# Minibinder variants against cysteine dioxygenase type I

The target was cysteine dioxygenase type I from Actinomycetes.

Target sequence: MTEQLSSPPMVASGVDSPPRPGLAELVARIRPRARRRADPRTIAQQVADVLEETMPSVDLLTAAERAGSPDGYTRHTLHTEATFSVSAVVWRPGQVTDIHDHLVWCSFVVLQGTETETLYDIDGDRLVEIGERRRPAGSVTGVAPPDDIHRVRNTGDTTAITLHVYGADLSSGTSVRRTYELKDDR

Starting binder: QPNSDIDREAYAAGRAAFEEYKAKYGDDPDFIQDFLLEKGITDGDAIWYFLLFRRRFAREEAARRAQ

A model of the two together, with the target as the first chain:
Amino acid sequence: MTEQLSSPPMVASGVDSPPRPGLAELVARIRPRARRRADPRTIAQQVADVLEETMPSVDLLTAAERAGSPDGYTRHTLHTEATFSVSAVVWRPGQVTDIHDHLVWCSFVVLQGTETETLYDIDGDRLVEIGERRRPAGSVTGVAPPDDIHRVRNTGDTTAITLHVYGADLSSGTSVRRTYELKDDR
Amino acid sequence: QPNSDIDREAYAAGRAAFEEYKAKYGDDPDFIQDFLLEKGITDGDAIWYFLLFRRRFAREEAARRAQ
Repeated sequence: MTEQLSSPPMVASGVDSPPRPGLAELVARIRPRARRRADPRTIAQQVADVLEETMPSVDLLTAAERAGSPDGYTRHTLHTEATFSVSAVVWRPGQVTDIHDHLVWCSFVVLQGTETETLYDIDGDRLVEIGERRRPAGSVTGVAPPDDIHRVRNTGDTTAITLHVYGADLSSGTSVRRTYELKDDR
Repeated sequence: QPNSDIDREAYAAGRAAFEEYKAKYGDDPDFIQDFLLEKGITDGDAIWYFLLFRRRFAREEAARRAQ
């Protein structure tokens, strides 16, 4: 899950937003799930199911956007509304997030390439690794606080593209609550 | 060590909110969003600790039922 950049990459299209094929239909299918008054984990899973059933195309992004950046992964916000936002993230090989958790639930699908997700939990005041999952193209997942501490890396040899739905309006902010560092001792 | 003063405040706020939630709803997750909105709880760290305490309680209840 990508978050908190010191300076967000610029969207190449500027004021003339590019067409986003299939986005309106995807948004319409997400909306009734994202508006539910239920356990955030359940909402995240139901939205992940929508992503799997729809399986959006990388054509949501322009060719320039799909190329990514050598300076780090790039994030492209495609839609925002009161209960959710949709963003795409482009990862050249080896690009990685901080270990972080979130303010809201998040669902994502791997549209292209492979991501490796490392999962963490808090044991007392220590951060501990609890698992790692390889997520090839087509994979979906949903996460929600407090079970959402993770780090995501493109461990493949080609550019990866993921699509994310966050349970808030992120037009002026970020979904990241906190970043973490691994420490070998106290 | 986390930032102890900020974490202590958020931890205490999350704990107090969850104790109130628990008294009304137990470990039922379906009212979380409405409860947080009604109480005006918006601090992300406090909410995160609230959810952590709900998870702990739900795990304790599940362990008790398995005995």

All structures and binding outcomes were computed predictions, not measurements.

## 1. Binder position 37

Following the edit of leucine 37 to glutamate, the complex showed greatly improved predicted binding. In helix 2, the leucine had only grazed target Arg37, whereas glutamate formed a salt bridge with it, probably a better match for that positive charge. Binder Asp30 also gained a hydrogen bond to the backbone of target Asp39. This variant became the incumbent, the best design so far.

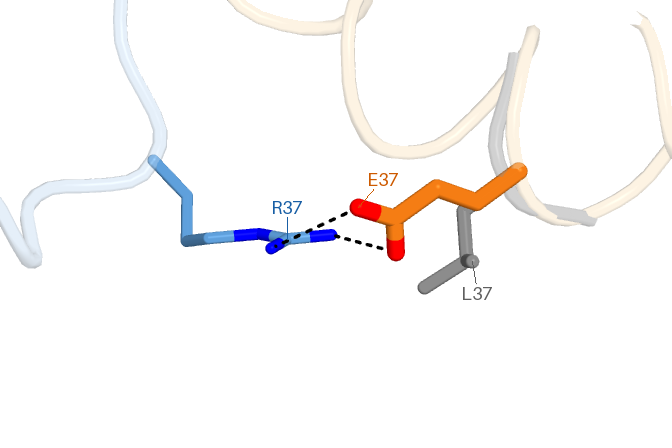
Leucine 37 to glutamate beside target Arg37, with the old side chain gray, the new one orange and target residues blue. Here and below, any dashes link polar atoms that lie close in one sampled model; the description keeps to bonds found in a majority of the models.

## 2. Binder positions 54 and 55

With arginine 54 to methionine and arginine 55 to lysine, the binder's modelled hold was far weaker than the incumbent's. In helix 3, Met54 removed a positive charge near target Arg41, and Lys55 kept the salt bridges to target Asp121 and Asp147. Binder Asp30 lost its hydrogen bond, but the contacts did not clearly explain so large a drop.

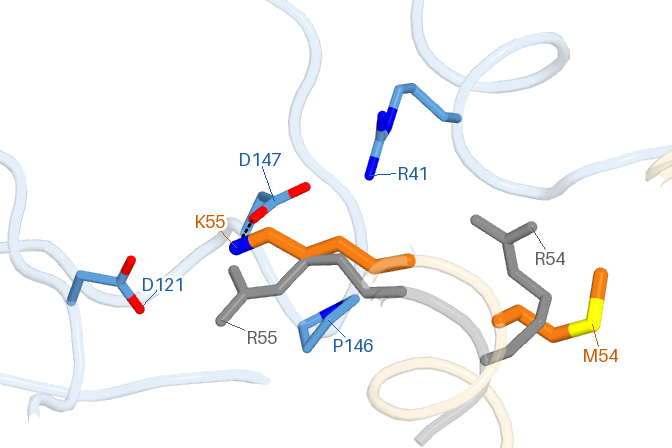
Arginine 54 to methionine and arginine 55 to lysine, with target Arg41, Asp121, Pro146 and Asp147.

## 3. Binder position 30

Against the incumbent, predicted binding of the aspartate 30 to tyrosine variant was judged far worse. This loop residue lost its hydrogen bond to the target's Asp39 backbone and merely brushed target Arg37. The bulky ring may have fitted poorly in this pose.

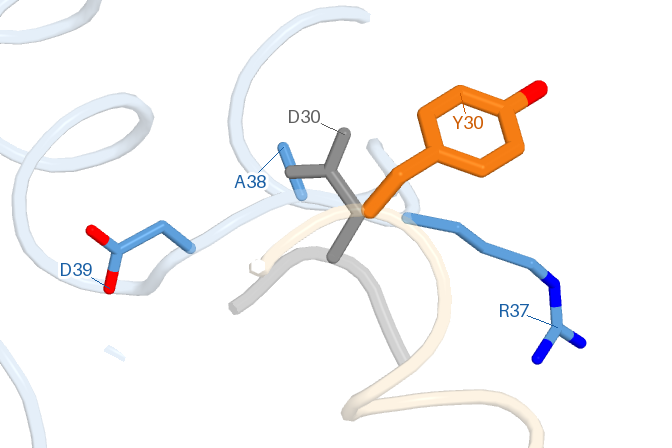
Aspartate 30 to tyrosine, with target Arg37, Ala38 and Asp39.

## 4. Binder positions 52 and 55

After leucine 52 to alanine and arginine 55 to tyrosine, computed binding was severely impaired. Both original residues had rested against target Pro146, and Arg55 had paired with target Asp121 and Asp147. The variant could not be placed reliably on the target, so lost packing and charge pairing were only plausible causes.

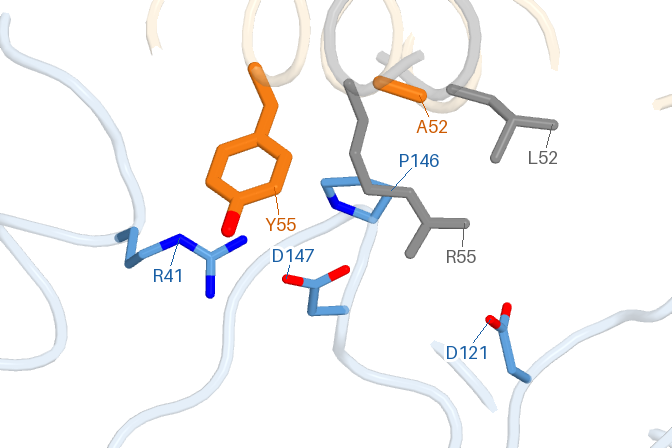
Leucine 52 to alanine and arginine 55 to tyrosine, with target Asp121, Pro146 and Asp147.

## 5. Binder positions 30 and 48

With aspartate 30 to serine and tryptophan 48 to arginine, the predicted hold was weaker. Ser30 lost the bond to target Asp39. In helix 3, Trp48 had lain against target Ile122, Pro146 and Arg177. Arginine gained salt bridges to target Asp101 and Asp148, but left Ile122 and brought like charge near Arg177. Either edit could have been responsible.

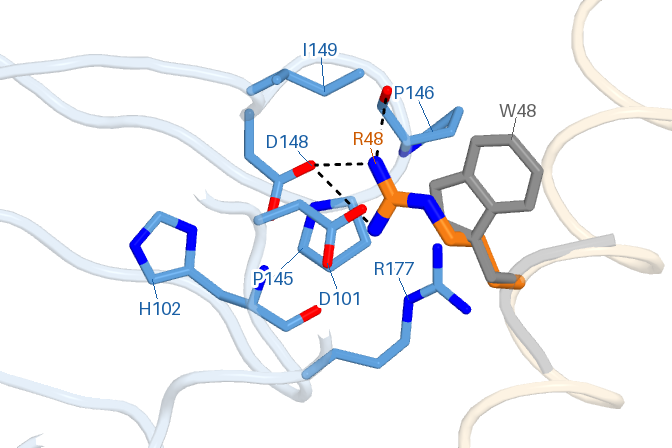
Tryptophan 48 to arginine, with target Asp101, Pro146, Asp148 and Arg177.

## 6. Binder position 44

The glycine 44 to proline variant was predicted to bind better than the incumbent, and replaced it. Glycine had scarcely reached target Leu103 and Arg177, while proline packed against both. Its ring probably supplied useful nonpolar surface and may have stiffened this part of helix 3.

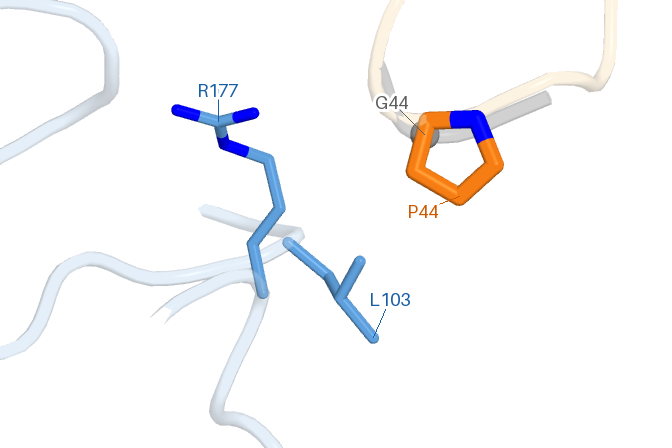
Glycine 44 to proline, with target Leu103 and Arg177.

## 7. Binder position 29

Following proline 29 to arginine, the complex showed impaired predicted binding. The loop proline had leaned on target Asp39. Arginine added a salt bridge there but approached the positive target Arg41, and binder Asp30 lost its hydrogen bond. Repulsion or a looser loop may have outweighed the new pairing.

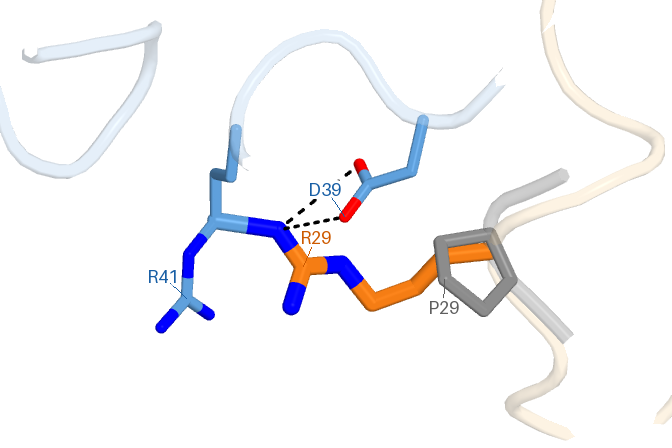
Proline 29 to arginine, with target Asp39 and Arg41.

## 8. Binder positions 51 and 52

With leucine 51 to glycine and leucine 52 to tryptophan, the modelled hold was weaker. Trp52 kept contact with target Pro146, reached Ile122 and hydrogen-bonded to Asp121, and binder Trp48 also gained contacts. However, Gly51 gave up most of leucine's packing against target Pro145 and Pro146, while binder Asp30 and Pro44 lost contacts. Those losses, or glycine's tendency to destabilize helices, may have dominated.

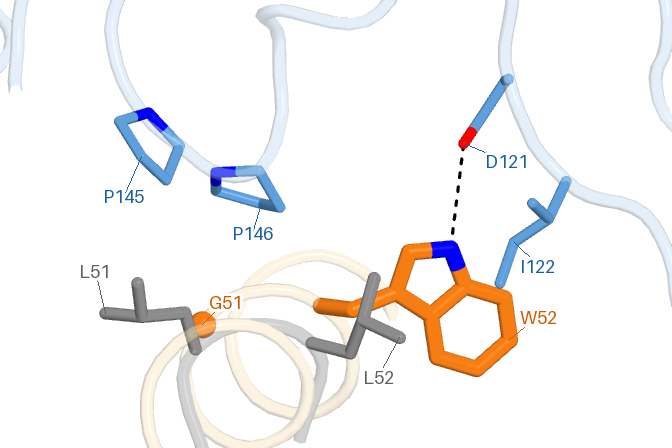
Leucine 51 to glycine and leucine 52 to tryptophan, with target Asp121, Ile122, Pro145 and Pro146.

## 9. Binder position 30

Predicted binding of the aspartate 30 to threonine variant was judged worse than the incumbent's. Like serine, threonine only skimmed target Arg37 and Ala38 and made no bond to the Asp39 backbone. In this pose, a hydroxyl apparently could not replace the carboxylate.

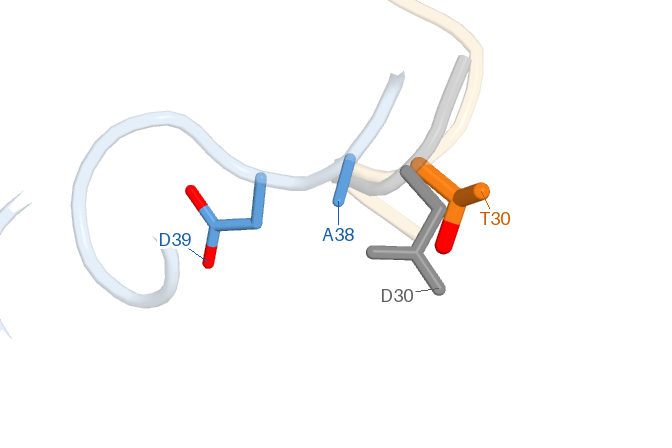
Aspartate 30 to threonine, with target Ala38 and Asp39.

## 10. Binder positions 55 and 59

After arginine 55 to lysine and arginine 59 to histidine, computed binding was impaired. Lys55 paired with target Asp147 but lost Asp121 and Pro146, and His59 dropped arginine's faint contact with those aspartates. Binder Trp48 and Leu52 also lost packing. Both Lys55 variants fared poorly, suggesting a preference for arginine's broader charged group, although neither isolated that edit.

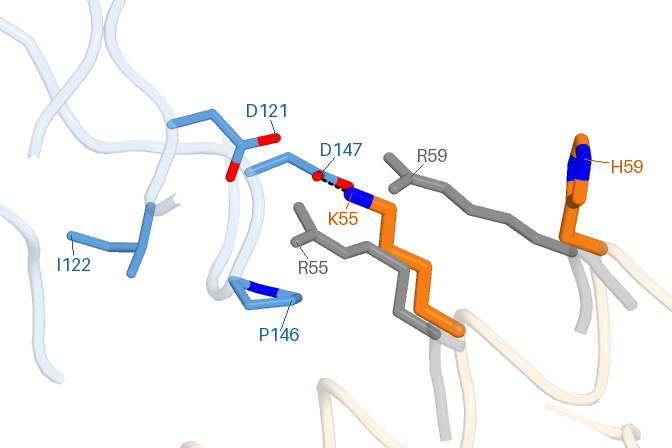
Arginine 55 to lysine and arginine 59 to histidine, with target Asp121, Pro146 and Asp147.

## 11. Binder positions 4 and 48

With serine 4 to isoleucine and tryptophan 48 to phenylalanine, the predicted hold was stronger, and both edits entered the incumbent. Ser4, in the N-terminal loop, had made no lasting contact. Isoleucine nestled against target Ile122, Asp125, Arg126, Leu127 and Tyr180, and its backbone hydrogen-bonded to that of Asp125. The pose shifted, and binder Pro2 and Asn3 joined the interface.

Phe48 kept the packing against target Ile122, Pro146 and Arg177 but lost tryptophan's hydrogen bond to Asp101. Anchoring the loop plausibly helped, but the two edits' effects could not be separated.

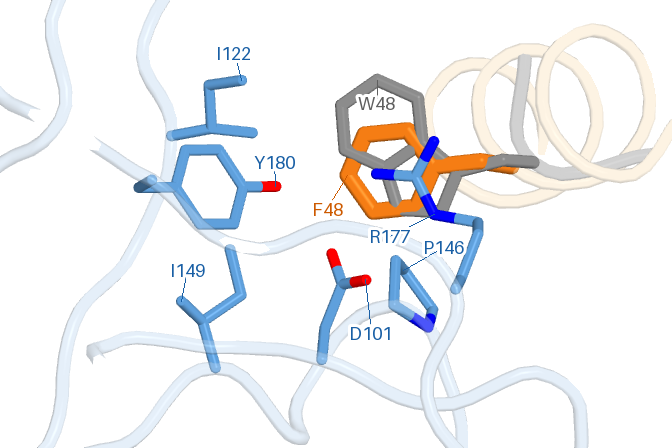
Tryptophan 48 to phenylalanine, with target Asp101, Ile122, Pro146 and Arg177.

## 12. Binder position 3

Following asparagine 3 to aspartate, predicted binding was essentially unchanged, and the incumbent stayed. Aspartate kept the backbone bond to target Asp125 and added salt bridges to target Arg126 and Arg186. Binder Asp5, however, lost its links to target Arg178 and Lys183, perhaps cancelling the gain.

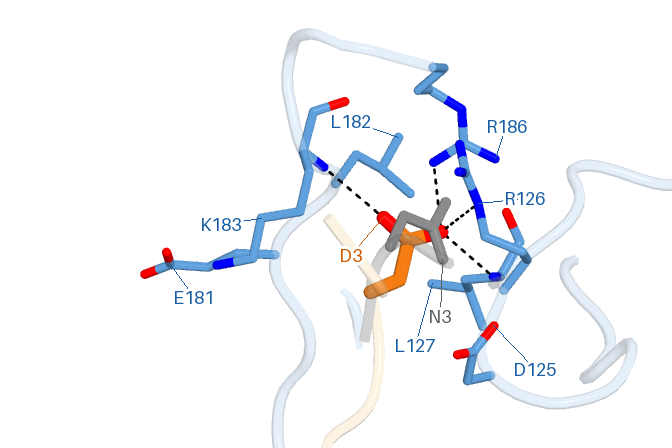
Asparagine 3 to aspartate, with target Asp125, Arg126, Lys183 and Arg186.

## 13. Binder position 30

In the aspartate 30 to leucine variant, the modelled hold was about the same, and the edit was not kept. Leucine made no stable contact, so the bond to target Asp39 was lost. Earlier replacements here had been costly, so that bond may have mattered less once the pose had shifted, or may never have been the whole explanation.

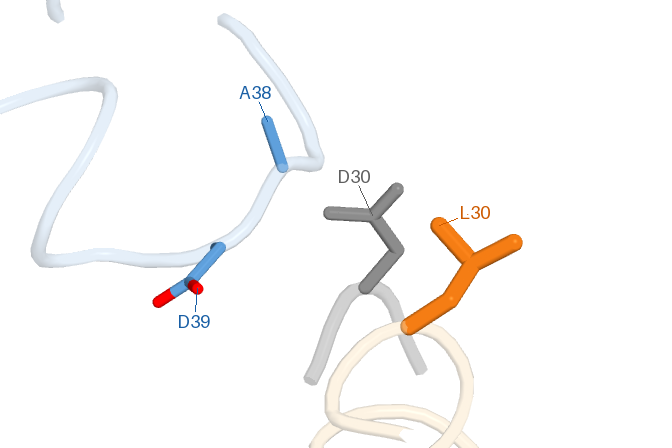
Aspartate 30 to leucine, with target Ala38 and Asp39.

## 14. Binder position 1

Predicted binding of the glutamine 1 to isoleucine variant was judged roughly equivalent, leaving the incumbent in place. Both residues hydrogen-bonded to target Arg126 through their own backbone, which probably made the side chain unimportant.

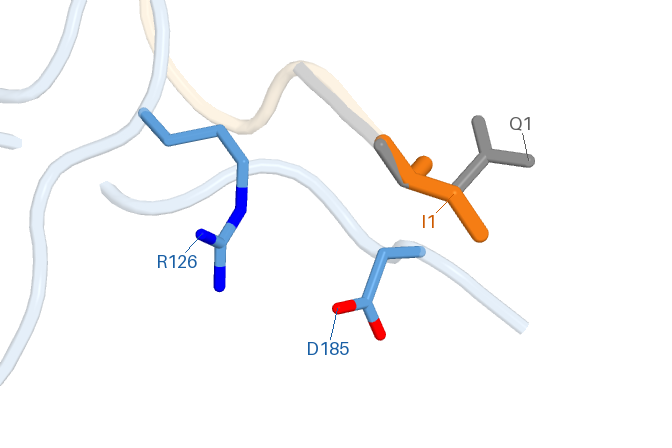
Glutamine 1 to isoleucine, with target Arg126 and Asp185.

## 15. Binder positions 3 and 5

After asparagine 3 to aspartate and aspartate 5 to glutamate, computed binding was about unchanged, and neither edit was kept. Asp3 again paired with target Arg126 and Arg186, while Glu5 lacked aspartate's links to target Arg178 and Lys183, and binder Ile4 lost some packing. The loop seemed to trade one set of contacts for another.

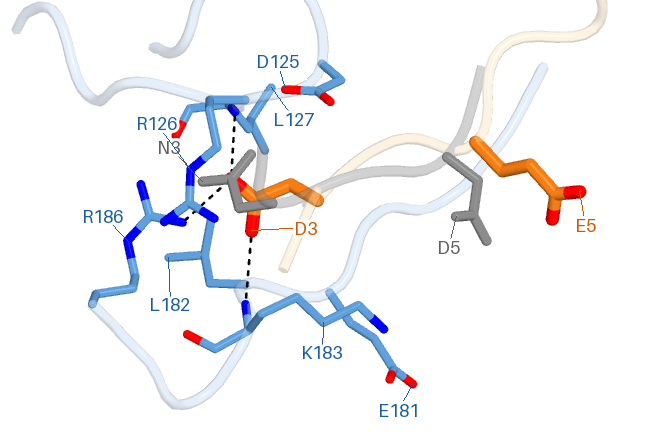
Asparagine 3 to aspartate and aspartate 5 to glutamate, with target Arg126, Lys183 and Arg186.

## The final design and what the target wanted

Variant 11 was the best overall, with far better predicted binding than the start. It carried serine 4 to isoleucine, leucine 37 to glutamate, glycine 44 to proline and tryptophan 48 to phenylalanine.

Final binder: QPNIDIDREAYAAGRAAFEEYKAKYGDDPDFIQDFLEEKGITDPDAIFYFLLFRRRFAREEAARRAQ

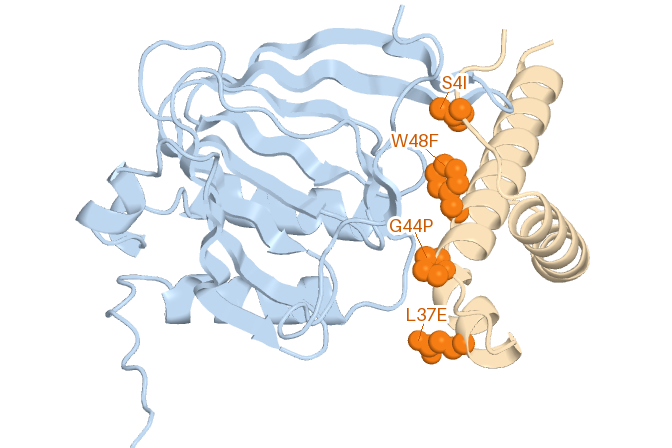
The final complex, with the target pale blue, the binder pale orange and side chains that differ from the start as orange spheres.

The predictions most clearly favored an acid at binder position 37, joining Asp34 against target Arg37, and proline at 44 against target Leu103 and Arg177. Evidence from paired edits favored an aromatic ring at 48 and leucines at 51 and 52 around target Pro146, arginine at 55 for target Asp121 and Asp147, and a nonpolar residue at 4 near target Ile122, Leu127 and Tyr180. Binder Asp45 paired with target Arg177 but was never varied.

The predictions also favored keeping binder Pro29 and Asp30, although leucine at 30 was tolerated in the final pose. They disfavored variants that placed new positive charge beside target Arg41 or Arg177 or stripped nonpolar side chains from helix 3, and they gave no net reward for extra salt bridges at binder position 3.